Biochemist: The target is a RES domain-containing protein from an unclassified Janthinobacterium.

Target sequence: MTPTNSMHSICDFPRQFYHGSSELFTQFEYRRCASNPIFGRGIYLTQEHEVARCYYRPGGAIYRVEVNADPRYTINLETTIADQSDEARLRIQFLLGEAGKQMPPQTTKAWDALNSVLDVMTLNQRNFRLGALGVWMIYGHMPASCHSGRCDNGVHYVLLRESTVSSLAPINI

Starting minibinder: MYFLDFLLDMFIEYAESLKEEMDPKEFKKYLKKFYKYMVKYIKKHGGEYADEVVKKLEKIYKRFI

A model of the two together, with the target as the first chain:
Amino acid sequence: MTPTNSMHSICDFPRQFYHGSSELFTQFEYRRCASNPIFGRGIYLTQEHEVARCYYRPGGAIYRVEVNADPRYTINLETTIADQSDEARLRIQFLLGEAGKQMPPQTTKAWDALNSVLDVMTLNQRNFRLGALGVWMIYGHMPASCHSGRCDNGVHYVLLRESTVSSLAPINI
Amino acid sequence: MYFLDFLLDMFIEYAESLKEEMDPKEFKKYLKKFYKYMVKYIKKHGGEYADEVVKKLEKIYKRFI
Repeated sequence: MTPTNSMHSICDFPRQFYHGSSELFTQFEYRRCASNPIFGRGIYLTQEHEVARCYYRPGGAIYRVEVNADPRYTINLETTIADQSDEARLRIQFLLGEAGKQMPPQTTKAWDALNSVLDVMTLNQRNFRLGALGVWMIYGHMPASCHSGRCDNGVHYVLLRESTVSSLAPINI
Repeated sequence: MYFLDFLLDMFIEYAESLKEEMDPKEFKKYLKKFYKYMVKYIKKHGGEYADEVVKKLEKIYKRFI
């Protein structure tokens, strides 16, 4: 499938998502969230119900999740530093600066820029630091080398700040 | 200007987040690294306002350590 969301404008940024879980809860807690070796710890959201079902288990739920978040404070992992908002670029710069890294050329993909800190911190630490800097979400498709089936389809939206969630409701499976 | 005040707000929010998650020694170590980088950034990009903003940032930083 050709990517249809390589970059979101402010007006087009999604506000409604699905989240599949093995647990019942009434609010997200970032520290309890899943991690994976590709994107790290965060609240994993998708626009595809079938993808959310991959994380569902009996005893849990699939949730409809609404966010009230300013897209300028998100990072599109698949596009370059130049393609990010001024607000996002500043946060990338400060993450790298704290890690002792120079800002790479503006034509560098955000994915590669953010991964440059991983020799001095873990993915989970990087994600926590981004959240603390004000980045609410990072997003992108699973890299082709890591894509293993339907559960990896579509854009993976990794929410870094639970305070951006405006609605969380279980839905029929 | 407005975006320089924005940096001070970003520093405060970052410091509060780190303080909640780290023991005091780790917190002070990492906040110092971030503080030093932000001072460097303000001096490079702050123009005529750099000295004023750095003074404000120093006062804020000392409240956390």

None of these binders has been made or assayed, so every structure and binding effect is a prediction.

What does L18D do to the starting binder?

Structural biologist: Leu18, in the binder's first helix, rests against target Phe128. The mutation brings a large predicted loss, and the variant cannot be placed reliably on the target. A short, charged side chain is probably a poor partner for that aromatic ring.

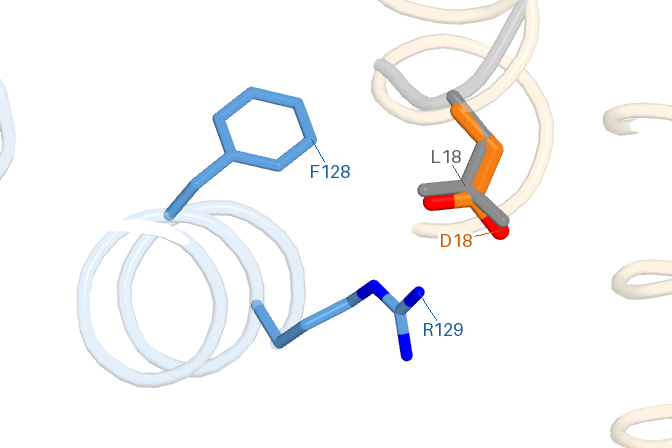
L18D overlaid on the earlier pose near target Phe128 and Arg129, with the old side chain gray, the new one orange and target residues blue. Here and below, any dashes link polar atoms that lie close in one sampled model; the text follows the consensus of the predictions, so the two can differ.

Biochemist: How about E21D/F34L?

Structural biologist: Binder Glu21 forms a salt bridge with target Arg31 and touches Phe128. Phe34, in the binder's second helix, meets target Phe94, Glu98 and Leu133. The modelled interaction gets much weaker, with no dependable pose. Both replacements may be too short to reach their partners, though their effects cannot be separated.

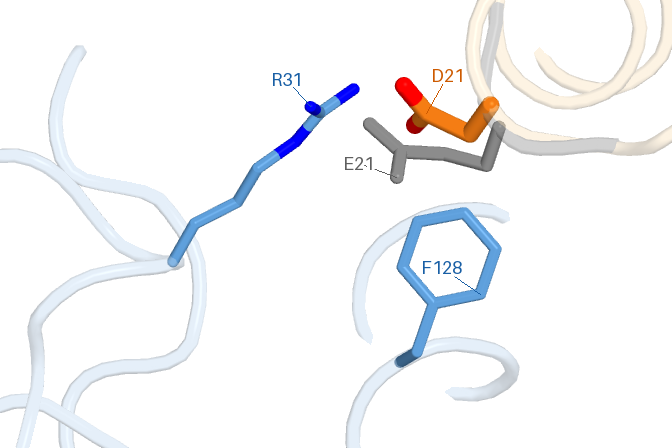
E21D overlaid on the earlier pose, with target Arg31 and Phe128.

Biochemist: What happens with Y14A?

Structural biologist: Tyr14, in the binder's first helix, hydrogen-bonds to target Glu98 and lies against it, Arg129, Ala132 and Leu133. The predicted loss is large, and no convincing complex emerges. Alanine presumably leaves empty the space that the ring fills.

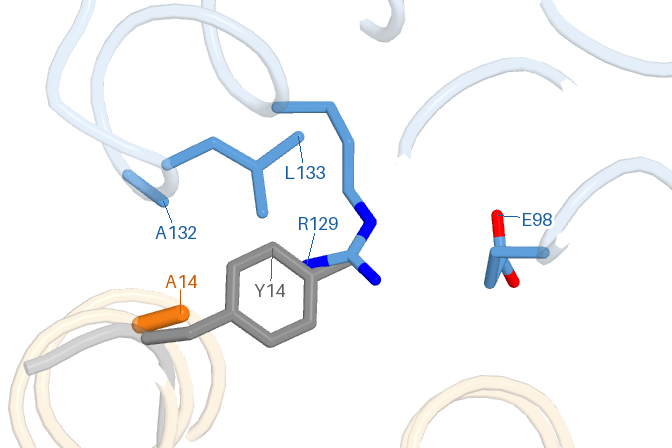
Y14A with target Glu98, Arg129, Ala132 and Leu133.

Biochemist: And E20K?

Structural biologist: Glu20, also in the binder's first helix, only grazes target Arg31. This trial gives a predicted gain, so the E20K variant becomes the working design. Lys20 has just as little contact with Arg31, and the contacts do not explain the improvement.

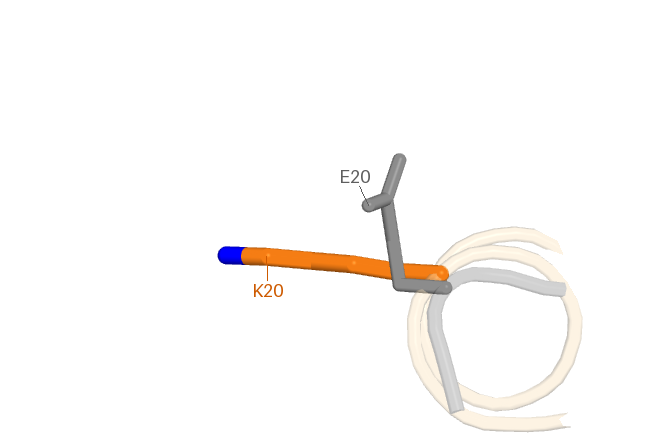
E20K, with no target residue near enough to be drawn.

Biochemist: With Lys20 in place, what does F6W/M22F do?

Structural biologist: Phe6, in the binder's first helix, lies against target Leu90 and Arg91, while Met22, in a binder loop, brushes target Arg129. The modelled interaction gets weaker. Trp6 keeps the same partners, Phe22 skims target Phe128, and binder Met10 loses its contact with Arg91. The bulkier tryptophan may displace that methionine, but either mutation could be responsible.

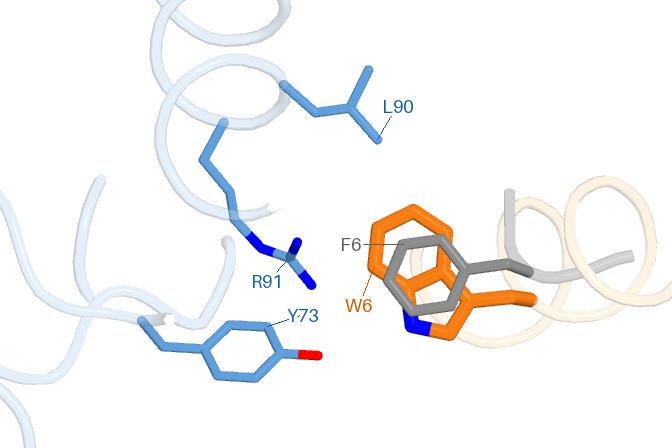
F6W with target Tyr73, Leu90 and Arg91.

Biochemist: How does Y14N fare?

Structural biologist: It replaces the binder tyrosine that spans target Glu98, Arg129, Ala132 and Leu133. A large predicted loss follows, and the binder's position becomes uncertain. Asparagine can form hydrogen bonds, but like alanine it probably lacks the reach and surface needed here.

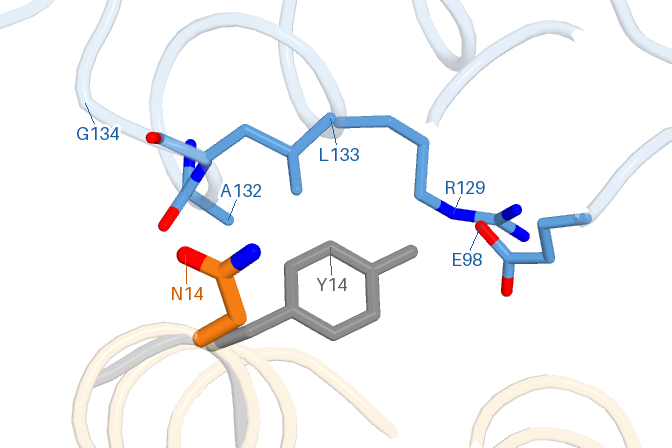
Y14N overlaid on the earlier pose, with target Glu98, Arg129, Ala132 and Leu133.

Biochemist: What about M10Y?

Structural biologist: Met10, in the binder's first helix, sits against target Arg91 and Phe94. The modelled interaction becomes far weaker, leaving no trustworthy pose. A rigid ring may not fit where the flexible methionine does.

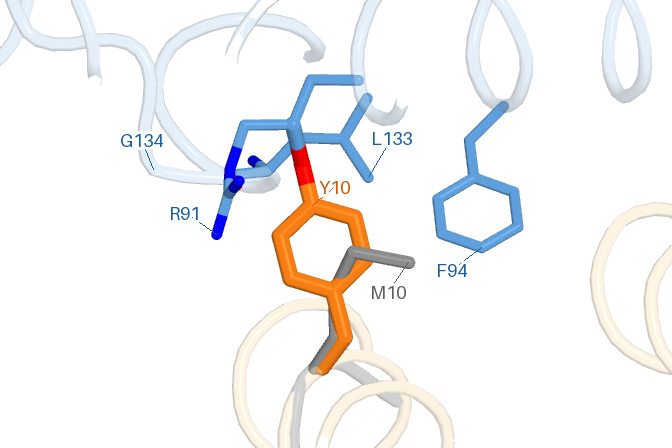
M10Y with target Arg91, Phe94 and Leu133.

Biochemist: What comes of F6L/Y41R?

Structural biologist: Binder Phe6 touches target Leu90 and Arg91, and Tyr41, in the binder's second helix, covers target Leu90, Gln93 and Phe94. Together the mutations cause a large predicted loss, with no clear binding arrangement. Removing both rings around Leu90 and adding a charge may spoil that mostly nonpolar patch, though neither mutation can be singled out.

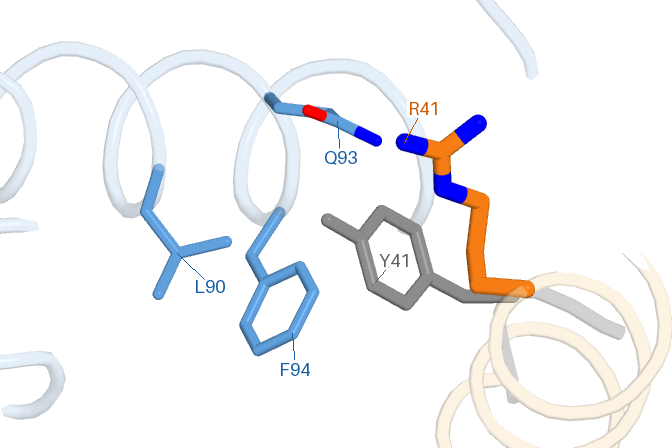
Y41R with target Leu90, Gln93 and Phe94.

Biochemist: And K33Y/Y37F, both in the binder's second helix?

Structural biologist: Lys33 hardly reaches target Glu98, whereas Tyr37 hydrogen-bonds to target Gln93 and lies over Phe94 and Gly97. The modelled interaction is much weaker, and the pose is unresolved. Phenylalanine lacks the hydroxyl for that hydrogen bond, but the new ring at position 33 could also be at fault.

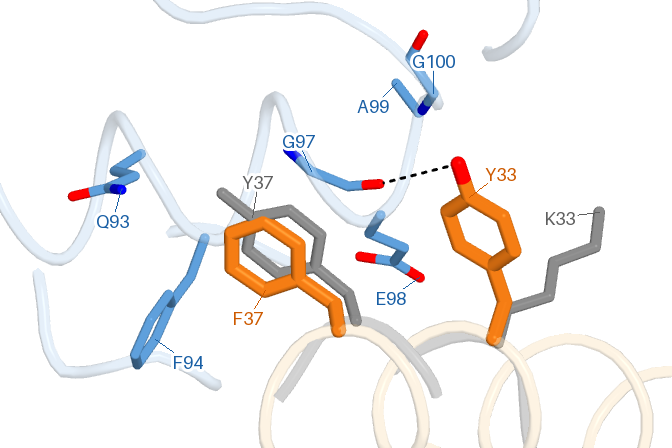
K33Y/Y37F with target Gln93, Phe94, Gly97 and Glu98.

Biochemist: What does M10L do?

Structural biologist: It changes the binder methionine that touches target Arg91 and Phe94, and the result is a predicted loss, milder than with tyrosine. Leu10 keeps Phe94 but no longer meets Arg91. Its branched shape probably fits less well, despite being similarly nonpolar.

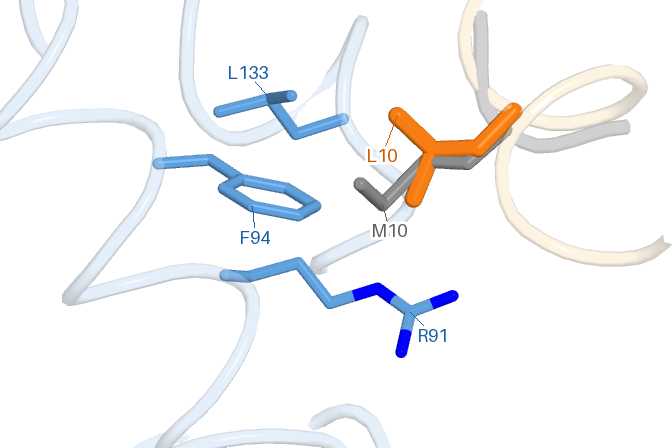
M10L with target Arg91, Phe94 and Leu133.

Biochemist: How about Y14S?

Structural biologist: Binder Tyr14 supplies the hydrogen bond to target Glu98 and the packing around Ala132 and Leu133. With serine the predicted loss is large, and no reliable complex results. A hydroxyl on a short side chain is apparently not enough, and all three small replacements point to a need for the ring.

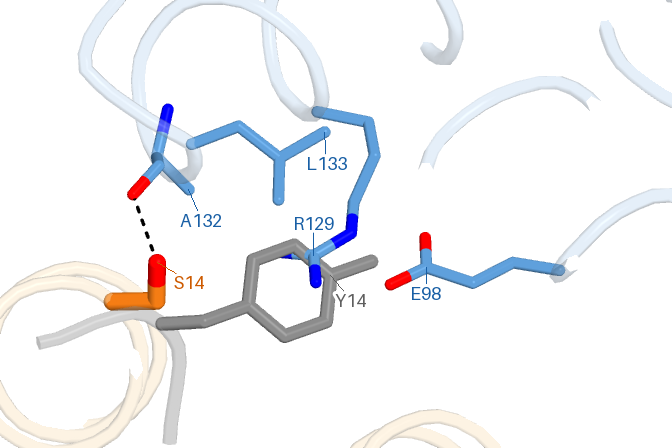
Y14S with target Glu98, Arg129, Ala132 and Leu133.

Biochemist: What happens with Y41L?

Structural biologist: Binder Tyr41 lies across target Leu90, Gln93 and Phe94. Changing it alone makes the modelled interaction far weaker, and the binder has no well-defined placement. Leucine is hydrophobic, so the missing feature is probably tyrosine's broad, flat surface, which arginine also lacks.

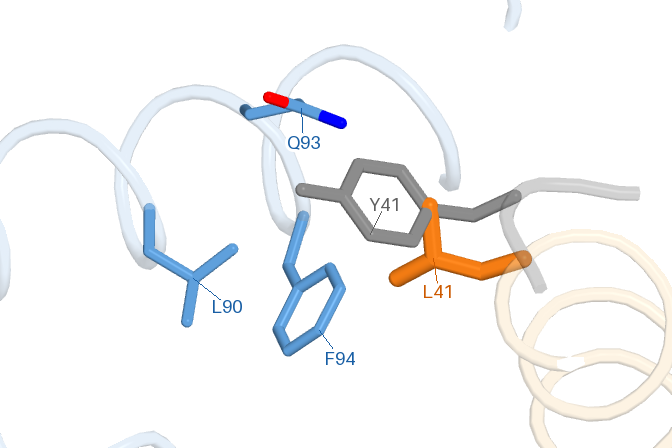
Y41L with target Leu90, Gln93 and Phe94.

Biochemist: And L18V?

Structural biologist: Binder Leu18 leans on target Phe128, and shortening it brings a large predicted loss. Val18 still touches Phe128, but binder Tyr14 loses its packing against target Glu98 and Arg129, and binder Phe34 loses Glu98. Leucine's length, absent from both valine and aspartate, may help seat the surrounding interface.

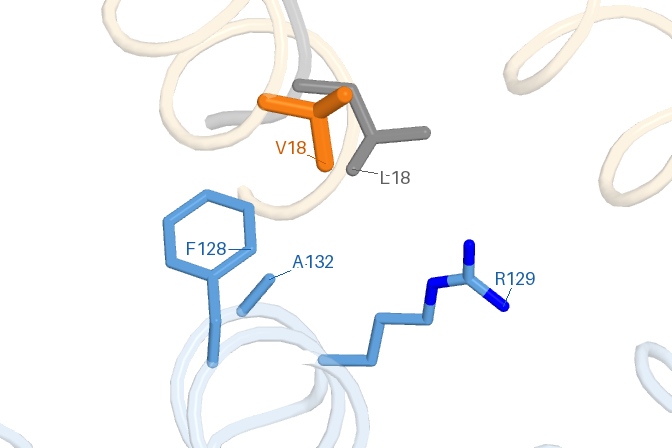
L18V with target Phe128, Arg129 and Ala132.

Biochemist: What does Y30W do?

Structural biologist: Tyr30, in the binder's second helix, rests against target Arg129. The modelled interaction gets much weaker. Trp30 instead touches and hydrogen-bonds to target Glu98, and binder Phe6 picks up target Glu87. However, binder Phe34 loses target Glu98 and Leu133, and binder Tyr37 loses its hydrogen bond to target Gln93. The larger ring seems to make its contacts at its neighbours' expense.

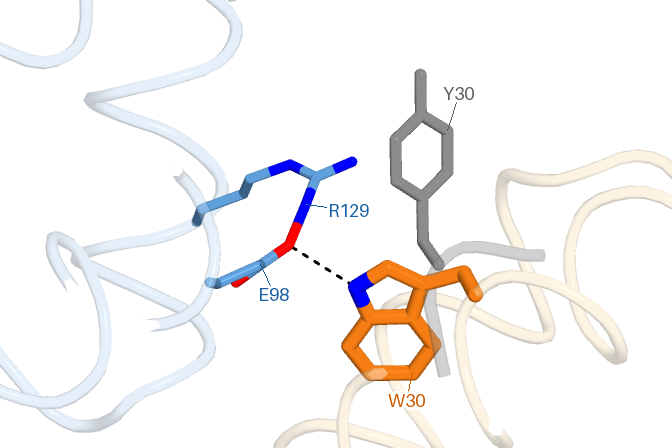
Y30W with target Glu98 and Arg129.

Biochemist: And Y30E?

Structural biologist: Here the same binder tyrosine beside target Arg129 becomes an acid. There is a predicted gain, and Y30E joins E20K in the working design. Glu30 forms a salt bridge with Arg129, and binder Tyr14 switches from packing against that arginine to hydrogen-bonding with it. These pairings probably outweigh two drawbacks: Glu30 sits near the like charge of target Glu98, and binder Tyr37 loses its hydrogen bond to target Gln93.

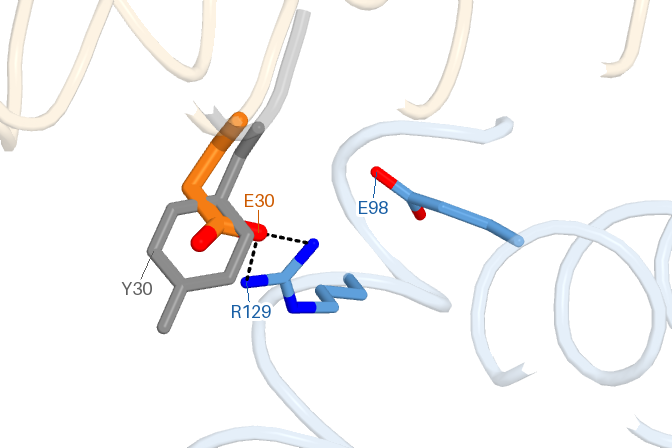
Y30E with target Glu98 and Arg129.

Biochemist: On that working design, how does M10I fare?

Structural biologist: Binder Met10 still contacts target Arg91 and Phe94. With isoleucine the modelled interaction gets weaker. Both partners are retained, so the contacts offer no explanation, although the tyrosine and leucine trials also suggest that a flexible, unbranched chain fits best.

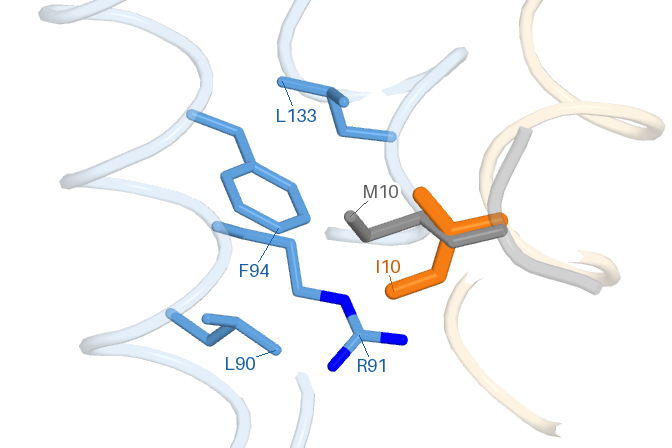
M10I with target Leu90, Arg91, Phe94 and Leu133.

Biochemist: What about F6R/Y37Q?

Structural biologist: In the working design, Phe6 touches target Leu90, and Tyr37 lies over target Phe94 and Gly97. The pair gives a large predicted loss. Arg6 hydrogen-bonds to target Tyr73 but approaches the positive Arg91. Gln37 keeps the tyrosine's partners and hydrogen-bonds to the Phe94 backbone. Target Glu98 is no longer close to binder Glu30 and loses its packing with binder Phe34. Charge repulsion or the loss of either ring could outweigh the new hydrogen bonds.

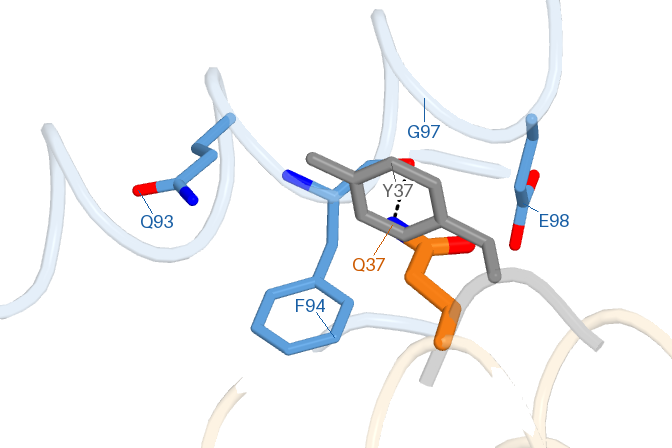
Y37Q with target Gln93, Phe94, Gly97 and Glu98.

Biochemist: What does F6R/S17A do?

Structural biologist: Binder Phe6 starts against target Leu90, and Ser17, in the same helix, against target Ala132. The modelled interaction gets stronger, and both mutations enter the working design. Arg6 forms a salt bridge with target Glu87, though near the positive Arg72, and Ala17 stays against Ala132. Binder Phe3 now covers Leu90. Target Glu98 gains a backbone hydrogen bond with binder Phe34 while losing its hydrogen bond and packing with binder Tyr14.

The salt bridge may help, as may alanine's nonpolar, helix-favoring character, but neither mutation is tried alone. Since Arg6 is tolerated here, Y37Q looks the likelier cause of the previous loss.

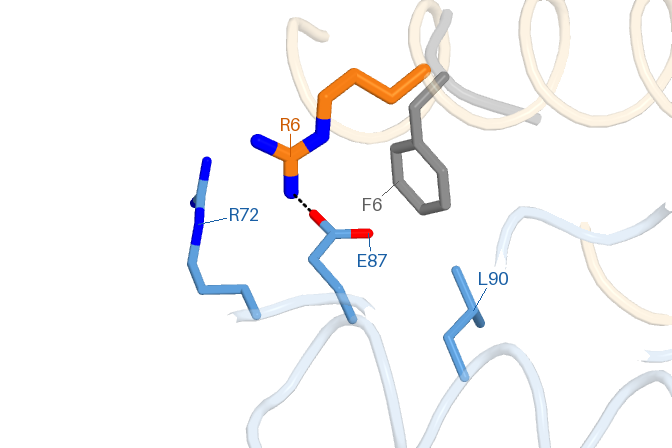
F6R with target Arg72, Glu87 and Leu90.

Biochemist: Which design is best overall?

Structural biologist: It is the one carrying F6R/S17A/E20K/Y30E, with a large predicted gain over the start and a confidently modelled interface.

Its sequence: MYFLDRLLDMFIEYAEALKKEMDPKEFKKELKKFYKYMVKYIKKHGGEYADEVVKKLEKIYKRFI

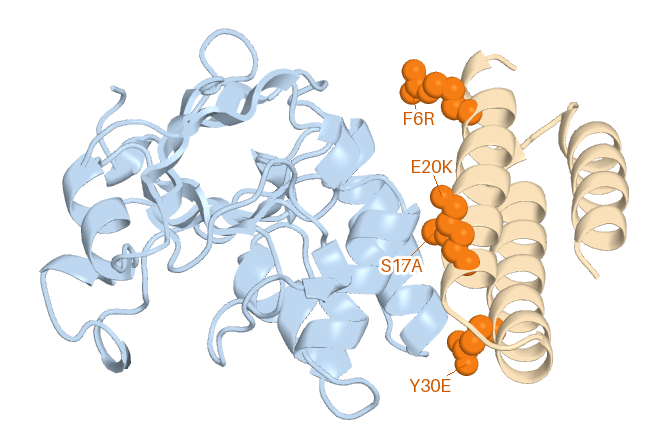
The final complex, with the target pale blue, the binder pale orange and the side chains of F6R/S17A/E20K/Y30E as orange spheres.

Biochemist: So what does this target want from a binder?

Structural biologist: The predictions favor two helices covering a nonpolar core. Target Phe94 is central, surrounded by binder Leu7, Met10, Phe34, Tyr37 and Met38, along with Tyr41, while binder Tyr14, Ala17 and Leu18 cover target Phe128, Ala132 and Leu133. Single mutations give the clearest guidance for the binder: keep tyrosines at 14 and 41, leucine at 18 and flexible methionine at 10. Aromatic rings at 34 and 37 and alanine at 17 also look favorable, though that evidence comes from paired mutations.

Around the core, the predictions favor complementary charges. Binder Glu13, Glu21 and Glu30 pair with target Arg161, Arg31 and Arg129, respectively, and binder Arg6 pairs with target Glu87. Of these, only Glu30 is supported by a single mutation. Lysine is also preferred over glutamate at binder position 20, for no evident structural reason.

The models argue against shrinking the core side chains, putting an acid at 18, or introducing bulkier rings at 10 or 30. They also warn against judging a mutation by a new hydrogen bond, since variants that gain one while losing core packing can still show a large predicted loss.